The target is the thioredoxin domain of human thioredoxin domain-containing protein 2. Its site combines a largely hydrophobic patch, built around loops bearing tryptophan, methionine and cysteine, with a neighboring strand and helix that carry charged side chains.

Target sequence: SKEGDILKPEEETMEFPEGDKVKVILSKEDFEASLKEAGERLVAVDFSATWCGPCRTIRPFFHALSVKHEDVVFLEVDADNCEEVVRECAIMCVPTFQFYKKEEKVDELCGALKEKLEAVIAELK

Starting 74-residue minibinder: MKRRLSELAEFFRPIFEQLGPFVAFLKSGRKIPVNPDFLEEYDEEIPEDDYEELLEIARRLRERIEERRRRRRR

Folding the sequences together gives this model.
């Protein structure tokens, strides 16, 4: 439904695959440290928000990708909890996925199209 | 001065087809589901500044889509 594109926070319910490896980023320092710790690995960052319907829809898929692509680092950033990171990364819509290698942004994808998200990860890894 | 969200539906339709659904969040705090059918169905008036910000978002997204298309040919 089109009304579901904006969700009430209390109604959010998420189920994720067992063993997923998505790291929740809680601060700018955490974000920067995670990019550094990744070394040579691709980093996929999901910029998301709990009030965002498309974000909720694609989030389990993002988590499933973390199980499938163990050689990629998966991070999650909540736009309401990490406003400084969101502003510095120039995020203007959610969901937005940014891709990093060696601490440098190499690509960006806005929107909740699962096939495109997976294709970009496969291309860049 | 106010502008109508429905005026933006056709600007965002090709973007939506390439990116899928998303929500724009504006400097004003307004959150706009950018789904052309939603924009037409819930045709509300928004401040001119918010309208212009949405146009700029659409322009930037179109540029990113075109930039990605060019890179796929390498």
């Amino acid at each position: 439904s089109k009304e579901g594109d904006i969700l009430k926070p209390e109604e959010e319910t998420m189920e994720f695959p067992e063993g997923d490896k998505v790291k929740v980023i809680l601060s700018k320092e955490d974000f920067e440290a995670s990019l550094k710790e990744a070394g040579e690995r691709l980093v996929a960052v999901d910029f998301s928000a709990t009030w965002c319907g498309p974000c909720r829809t694609i989030r389990p898929f993002f988590h499933a990708l973390s199980v499938k692509h163990e050689d990629v680092v998966f991070l999650e950033v909540d736009a309401d909890n990490c406003e400084e990171v969101v502003r510095e990364c120039a995020i203007m819509c959610v969901p937005t996925f940014q891709f990093y290698k060696k601490e440098e942004k190499v690509d960006e994808l806005c929107g909740a199209l699962k096939e495109k998200l997976e294709a970009v990860i496969a291309e860049l890894k | 001065m106010k502008r109508r969200l429905s005026e933006l539906a056709e600007f965002f339709r090709p973007i939506f087809e390439q990116l899928g659904p998303f929500v724009a969040f504006l400097k004003s705090g307004r959150k706009i589901p950018v789904n052309p059918d939603f924009l037409e169905e819930y045709d509300e008036e928004i401040p001119e500044d918010d309208y212009e910000e949405l146009l700029e978002i659409a322009r930037r997204l179109r540029e990113r889509i075109e930039e990605r298309r060019r890179r796929r040919r390498r």

All structures and binding outcomes here are computed rather than measured. Each step makes several swaps in the template, the best design so far.

## Step 1

Q: Does swapping proline 21 to tryptophan, phenylalanine 22 to isoleucine, valine 23 to tryptophan and arginine 68 to histidine tighten the binder's predicted hold?

A: Seemingly not; its modelled grip loosens. The binder's Trp21 loses proline's packing and backbone hydrogen bond with target Ala112, and His68 gives up salt bridges to target Asp107 and Glu123. Either loss could matter.

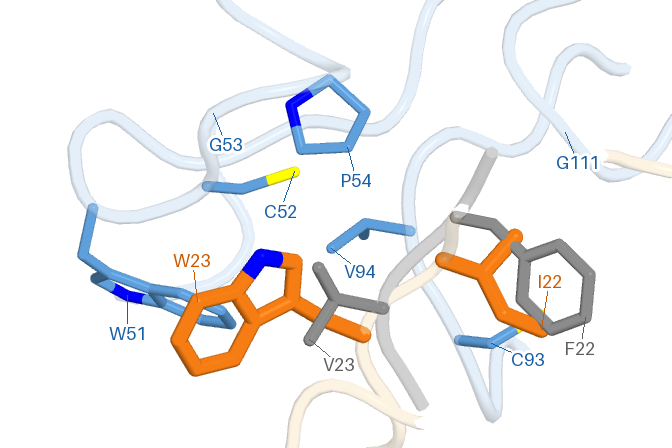
Valine 23 to tryptophan and phenylalanine 22 to isoleucine near target Trp51, Pro54 and Cys93, with old side chains gray, new ones orange and target residues blue. The close-ups each come from a single predicted structure, whose polar contacts are dashed; only those that persist from model to model count as bonds in the text.

## Step 2

Q: Are leucine 19 to glutamate, phenylalanine 25 to leucine, asparagine 35 to serine and leucine 55 to lysine expected to make the binder stickier?

A: No, predicted binding is about the same, so the template stays. The binder's Glu19 adds hydrogen bonds to the backbone of target Cys110 and Leu113, perhaps offsetting the smaller Leu25's lost contact with target Val86 and Ile91. The other two new residues make no lasting contact.

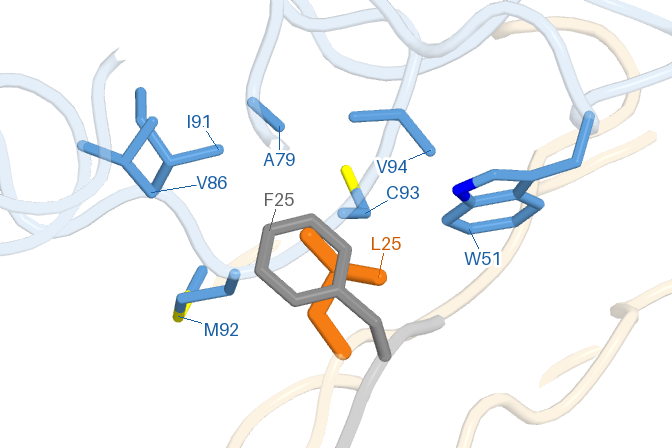
Phenylalanine 25 to leucine among target Trp51, Val86, Ile91 and Met92.

## Step 3

Q: With alanine 9 to arginine, leucine 19 to glycine, alanine 24 to proline and phenylalanine 25 to leucine, is the variant predicted to bind more tightly than the template?

A: Yes, more tightly in the model, and all four swaps carry forward. The binder's Gly19 trades packing against target Cys110 for an added backbone hydrogen bond to Leu113, while its Leu25 keeps most of phenylalanine's contacts. Its Pro24 only grazes the target but may stiffen the loop, and Arg9 has no regular partner. No single swap can take the credit.

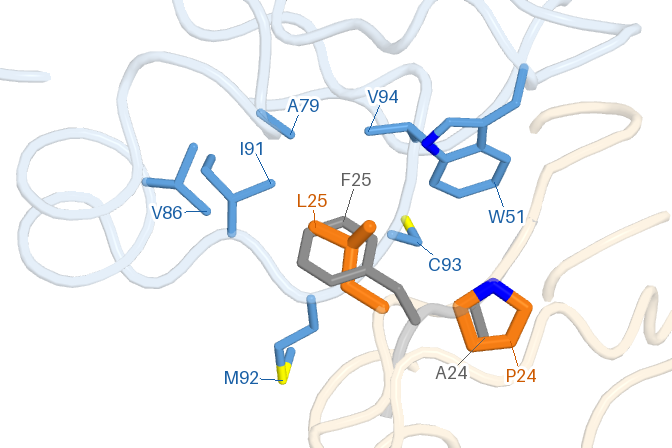
Phenylalanine 25 to leucine and alanine 24 to proline beside target Trp51, Met92 and Cys93.

## Step 4

Q: Does the variant with valine 23 to serine and arginine 60 to methionine hold on more tightly in the model?

A: Seemingly not; its predicted grip stays similar, and neither swap is kept. The binder's Ser23 retains the backbone hydrogen bond to target Val94, and its Met60 still rests against target Met92.

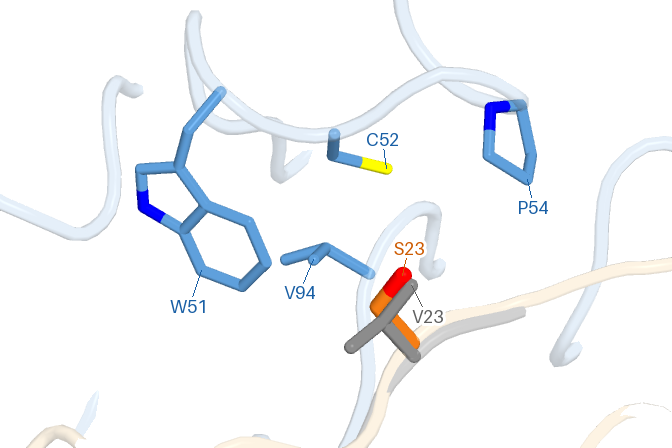
Valine 23 to serine beside target Trp51 and Val94.

## Step 5

Q: Are lysine 31 to tryptophan and arginine 72 to isoleucine expected to make the binder stickier?

A: No, it is predicted to be less sticky. The binder's Trp31 still meets target Trp51, but its uncharged Ile72 loses the salt bridges to target Asp107 and Glu123, a possible contributor.

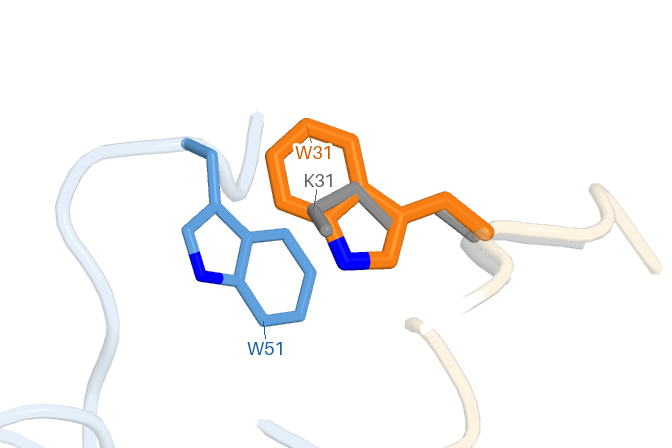
Lysine 31 to tryptophan beside target Trp51.

## Step 6

Q: Do glutamine 18 to glutamate and arginine 64 to aspartate give tighter predicted binding than the template has?

A: No, computed binding weakens. The binder's Glu18 gains a salt bridge to target Lys116. However, its Arg64 had engaged target Ala90, Met92 and Glu108, whereas aspartate just puts a negative charge near Glu108. That reversal probably outweighs the gain.

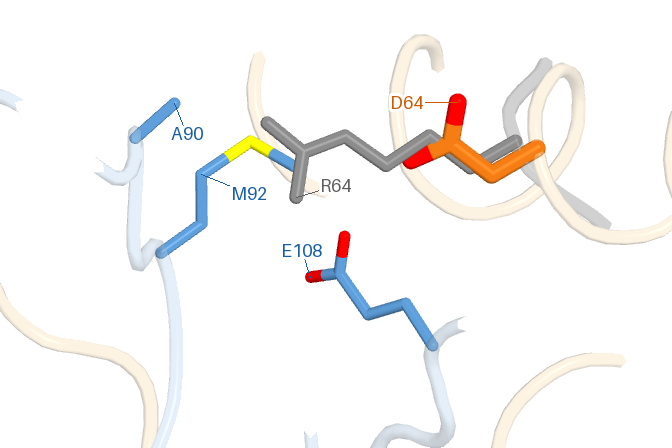
Arginine 64 to aspartate near target Ala90, Met92 and Glu108.

## Step 7

Q: Does swapping proline 21 to phenylalanine, lysine 31 to isoleucine, isoleucine 57 to valine and arginine 60 to isoleucine tighten the predicted hold?

A: Seemingly not; the modelled grip stays similar, and the template stands. The binder's Phe21 stops packing against target Ala112 but keeps their backbone hydrogen bond. The other new side chains preserve contact with target Trp51 or Met92, which may explain the tolerance.

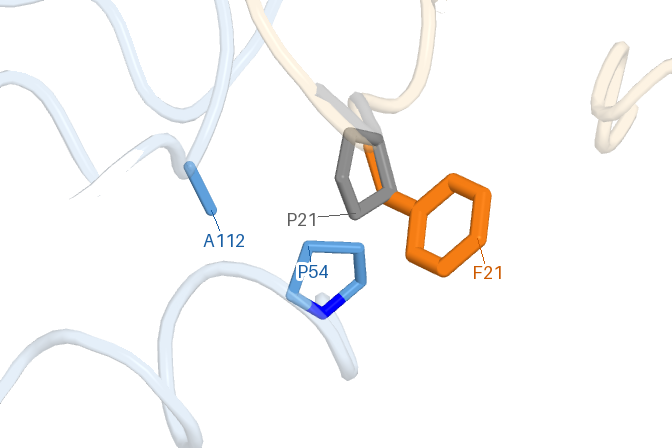
Proline 21 to phenylalanine near target Pro54 and Ala112.

## Step 8

Q: Are glycine 19 to asparagine and arginine 64 to alanine expected to make the binder stickier?

A: No, it is computed to be less sticky. The binder's Asn19 gains contact with target Cys110 but loses the backbone bond to Leu113. Its Ala64 reaches none of arginine's partners, suggesting that losing them is costly even without charge repulsion.

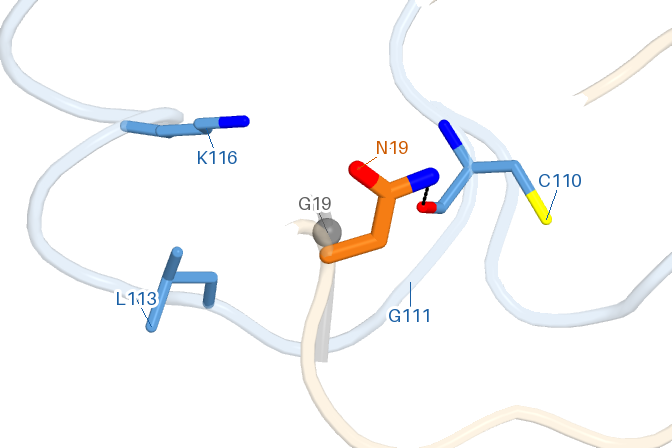
Glycine 19 to asparagine near target Cys110 and Leu113.

## Step 9

Q: With lysine 31 to phenylalanine and arginine 71 to histidine, is the variant predicted to bind more tightly than the template?

A: No, less tightly in the model. The binder's Phe31 still lies against target Trp51, and its His71, like arginine, only brushes target Val106. The contacts do not explain the decline.

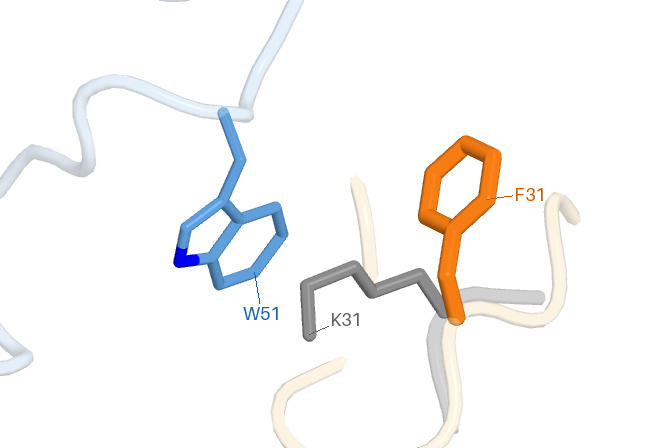
Lysine 31 to phenylalanine beside target Trp51.

## Step 10

Q: Does the variant with glutamine 18 to glutamate and glycine 19 to glutamate hold on more tightly in the model?

A: Seemingly yes; its predicted grip tightens slightly, and it becomes the template. Both glutamates, in the binder's first helix, form salt bridges with target Lys116. Glycine's backbone bonds to target Ala112 and Leu113 disappear, perhaps limiting the benefit.

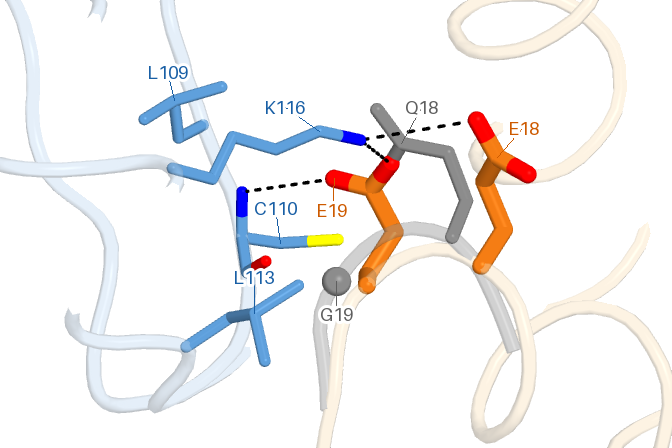
Glycine 19 to glutamate and glutamine 18 to glutamate near target Cys110 and Lys116.

## Step 11

Q: Are proline 21 to phenylalanine and arginine 72 to tyrosine expected to make the binder stickier?

A: No, it is predicted to be far less sticky. The binder's Tyr72 gains packing against target Val120 and Glu123, but its Phe21 loses packing against target Ala112. Target Lys116 also loses a hydrogen bond from binder Glu18 and a salt bridge from Glu19. Phenylalanine was tolerated in step 7, so the combination may be responsible.

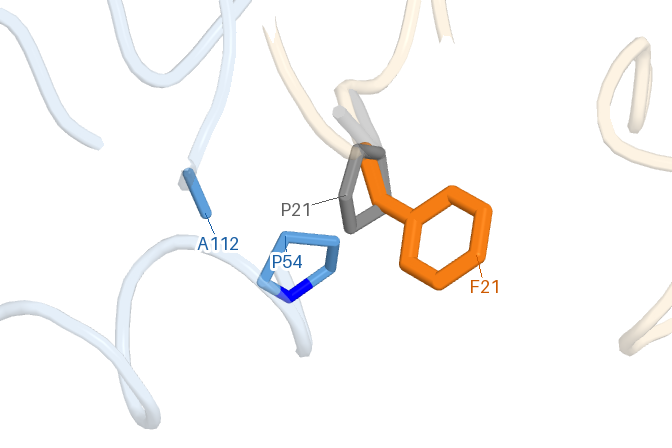
Proline 21 to phenylalanine beside target Pro54 and Ala112.

## Step 12

Q: Do phenylalanine 22 to leucine and valine 23 to isoleucine give tighter predicted binding than the template has?

A: No, modelled binding is about as tight, and neither swap is kept. The binder's Leu22 adds contact with target Cys110 and Gly111, while its Ile23 trades target Asp5 for Cys52. Both positions remain hydrophobic, which may be why little changes.

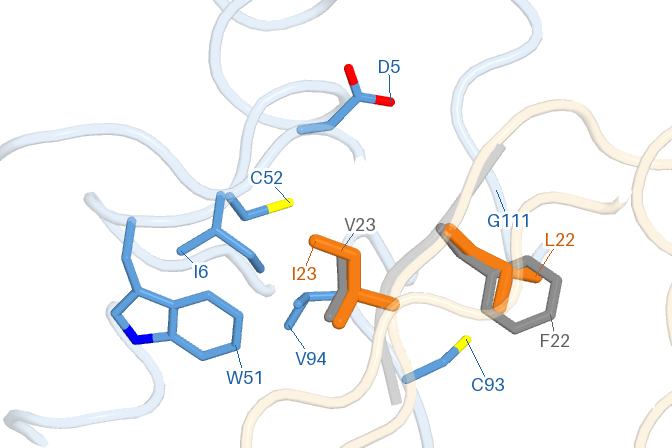
Valine 23 to isoleucine and phenylalanine 22 to leucine near target Trp51, Cys93 and Val94.

## Step 13

Q: Does swapping glutamate 19 to glycine and proline 33 to glutamate tighten the predicted hold?

A: Seemingly yes; the modelled grip strengthens, and both swaps are kept. The binder's Gly19 gives up the salt bridge to target Lys116 but restores backbone bonds to Ala112 and Leu113. In the binder's loop, Glu33 meets target Pro54, whereas proline met Ile6. Either swap could contribute.

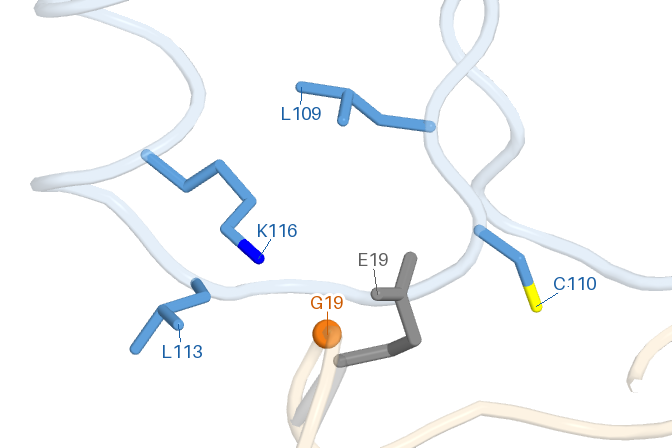
Glutamate 19 to glycine near target Cys110, Leu113 and Lys116.

## Step 14

Q: Are glycine 20 to phenylalanine and isoleucine 57 to leucine expected to make the binder stickier?

A: No, it is computed to be far less sticky. The binder's Phe20 presses against target Leu113 and Lys116, and its Leu57 against target Met92 and Cys93. But the binder shifts, breaking its Glu18's bonds to target Lys116 and its Gly19's bond to target Ala112. The loop may lack room for a ring.

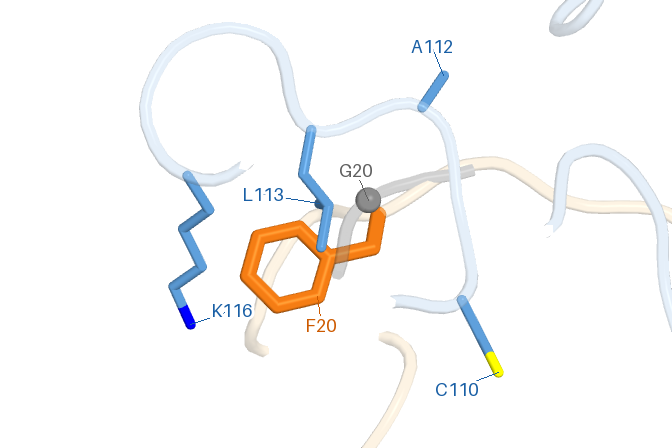
Glycine 20 to phenylalanine near target Ala112, Leu113 and Lys116.

## What the predictions favor

The best design comes from step 13 and is predicted to bind far better than the start. It carries Arg9, Glu18, Gly19, Pro24, Leu25 and Glu33.

Final sequence: MKRRLSELREFFRPIFEEGGPFVPLLKSGRKIEVNPDFLEEYDEEIPEDDYEELLEIARRLRERIEERRRRRRR

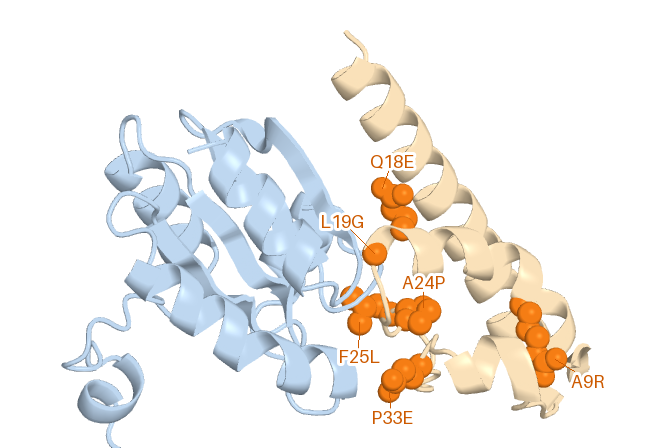
The final complex, with the target pale blue, the binder pale orange and side chains that differ from the start as orange spheres.

The predictions favor a binder whose backbone at positions 19, 21, 23 and 25 hydrogen-bonds to the target's loops at Leu113, Ala112, Val94 and Met92. Glycine appears to suit binder positions 19 and 20, proline 21, and hydrophobic side chains 22 and 25, while 23 and 60 tolerate some variety. Complementary charges complete the interface: binder Glu18 faces target Lys116, and binder Arg64, Arg68, Arg71 and Arg72 face the target's acidic Glu108, Asp107 and Glu123.

Although no swap is tested alone, the predictions argue against bulk at binder position 20, aromatic rings at 31, and removing those arginines, especially Arg64.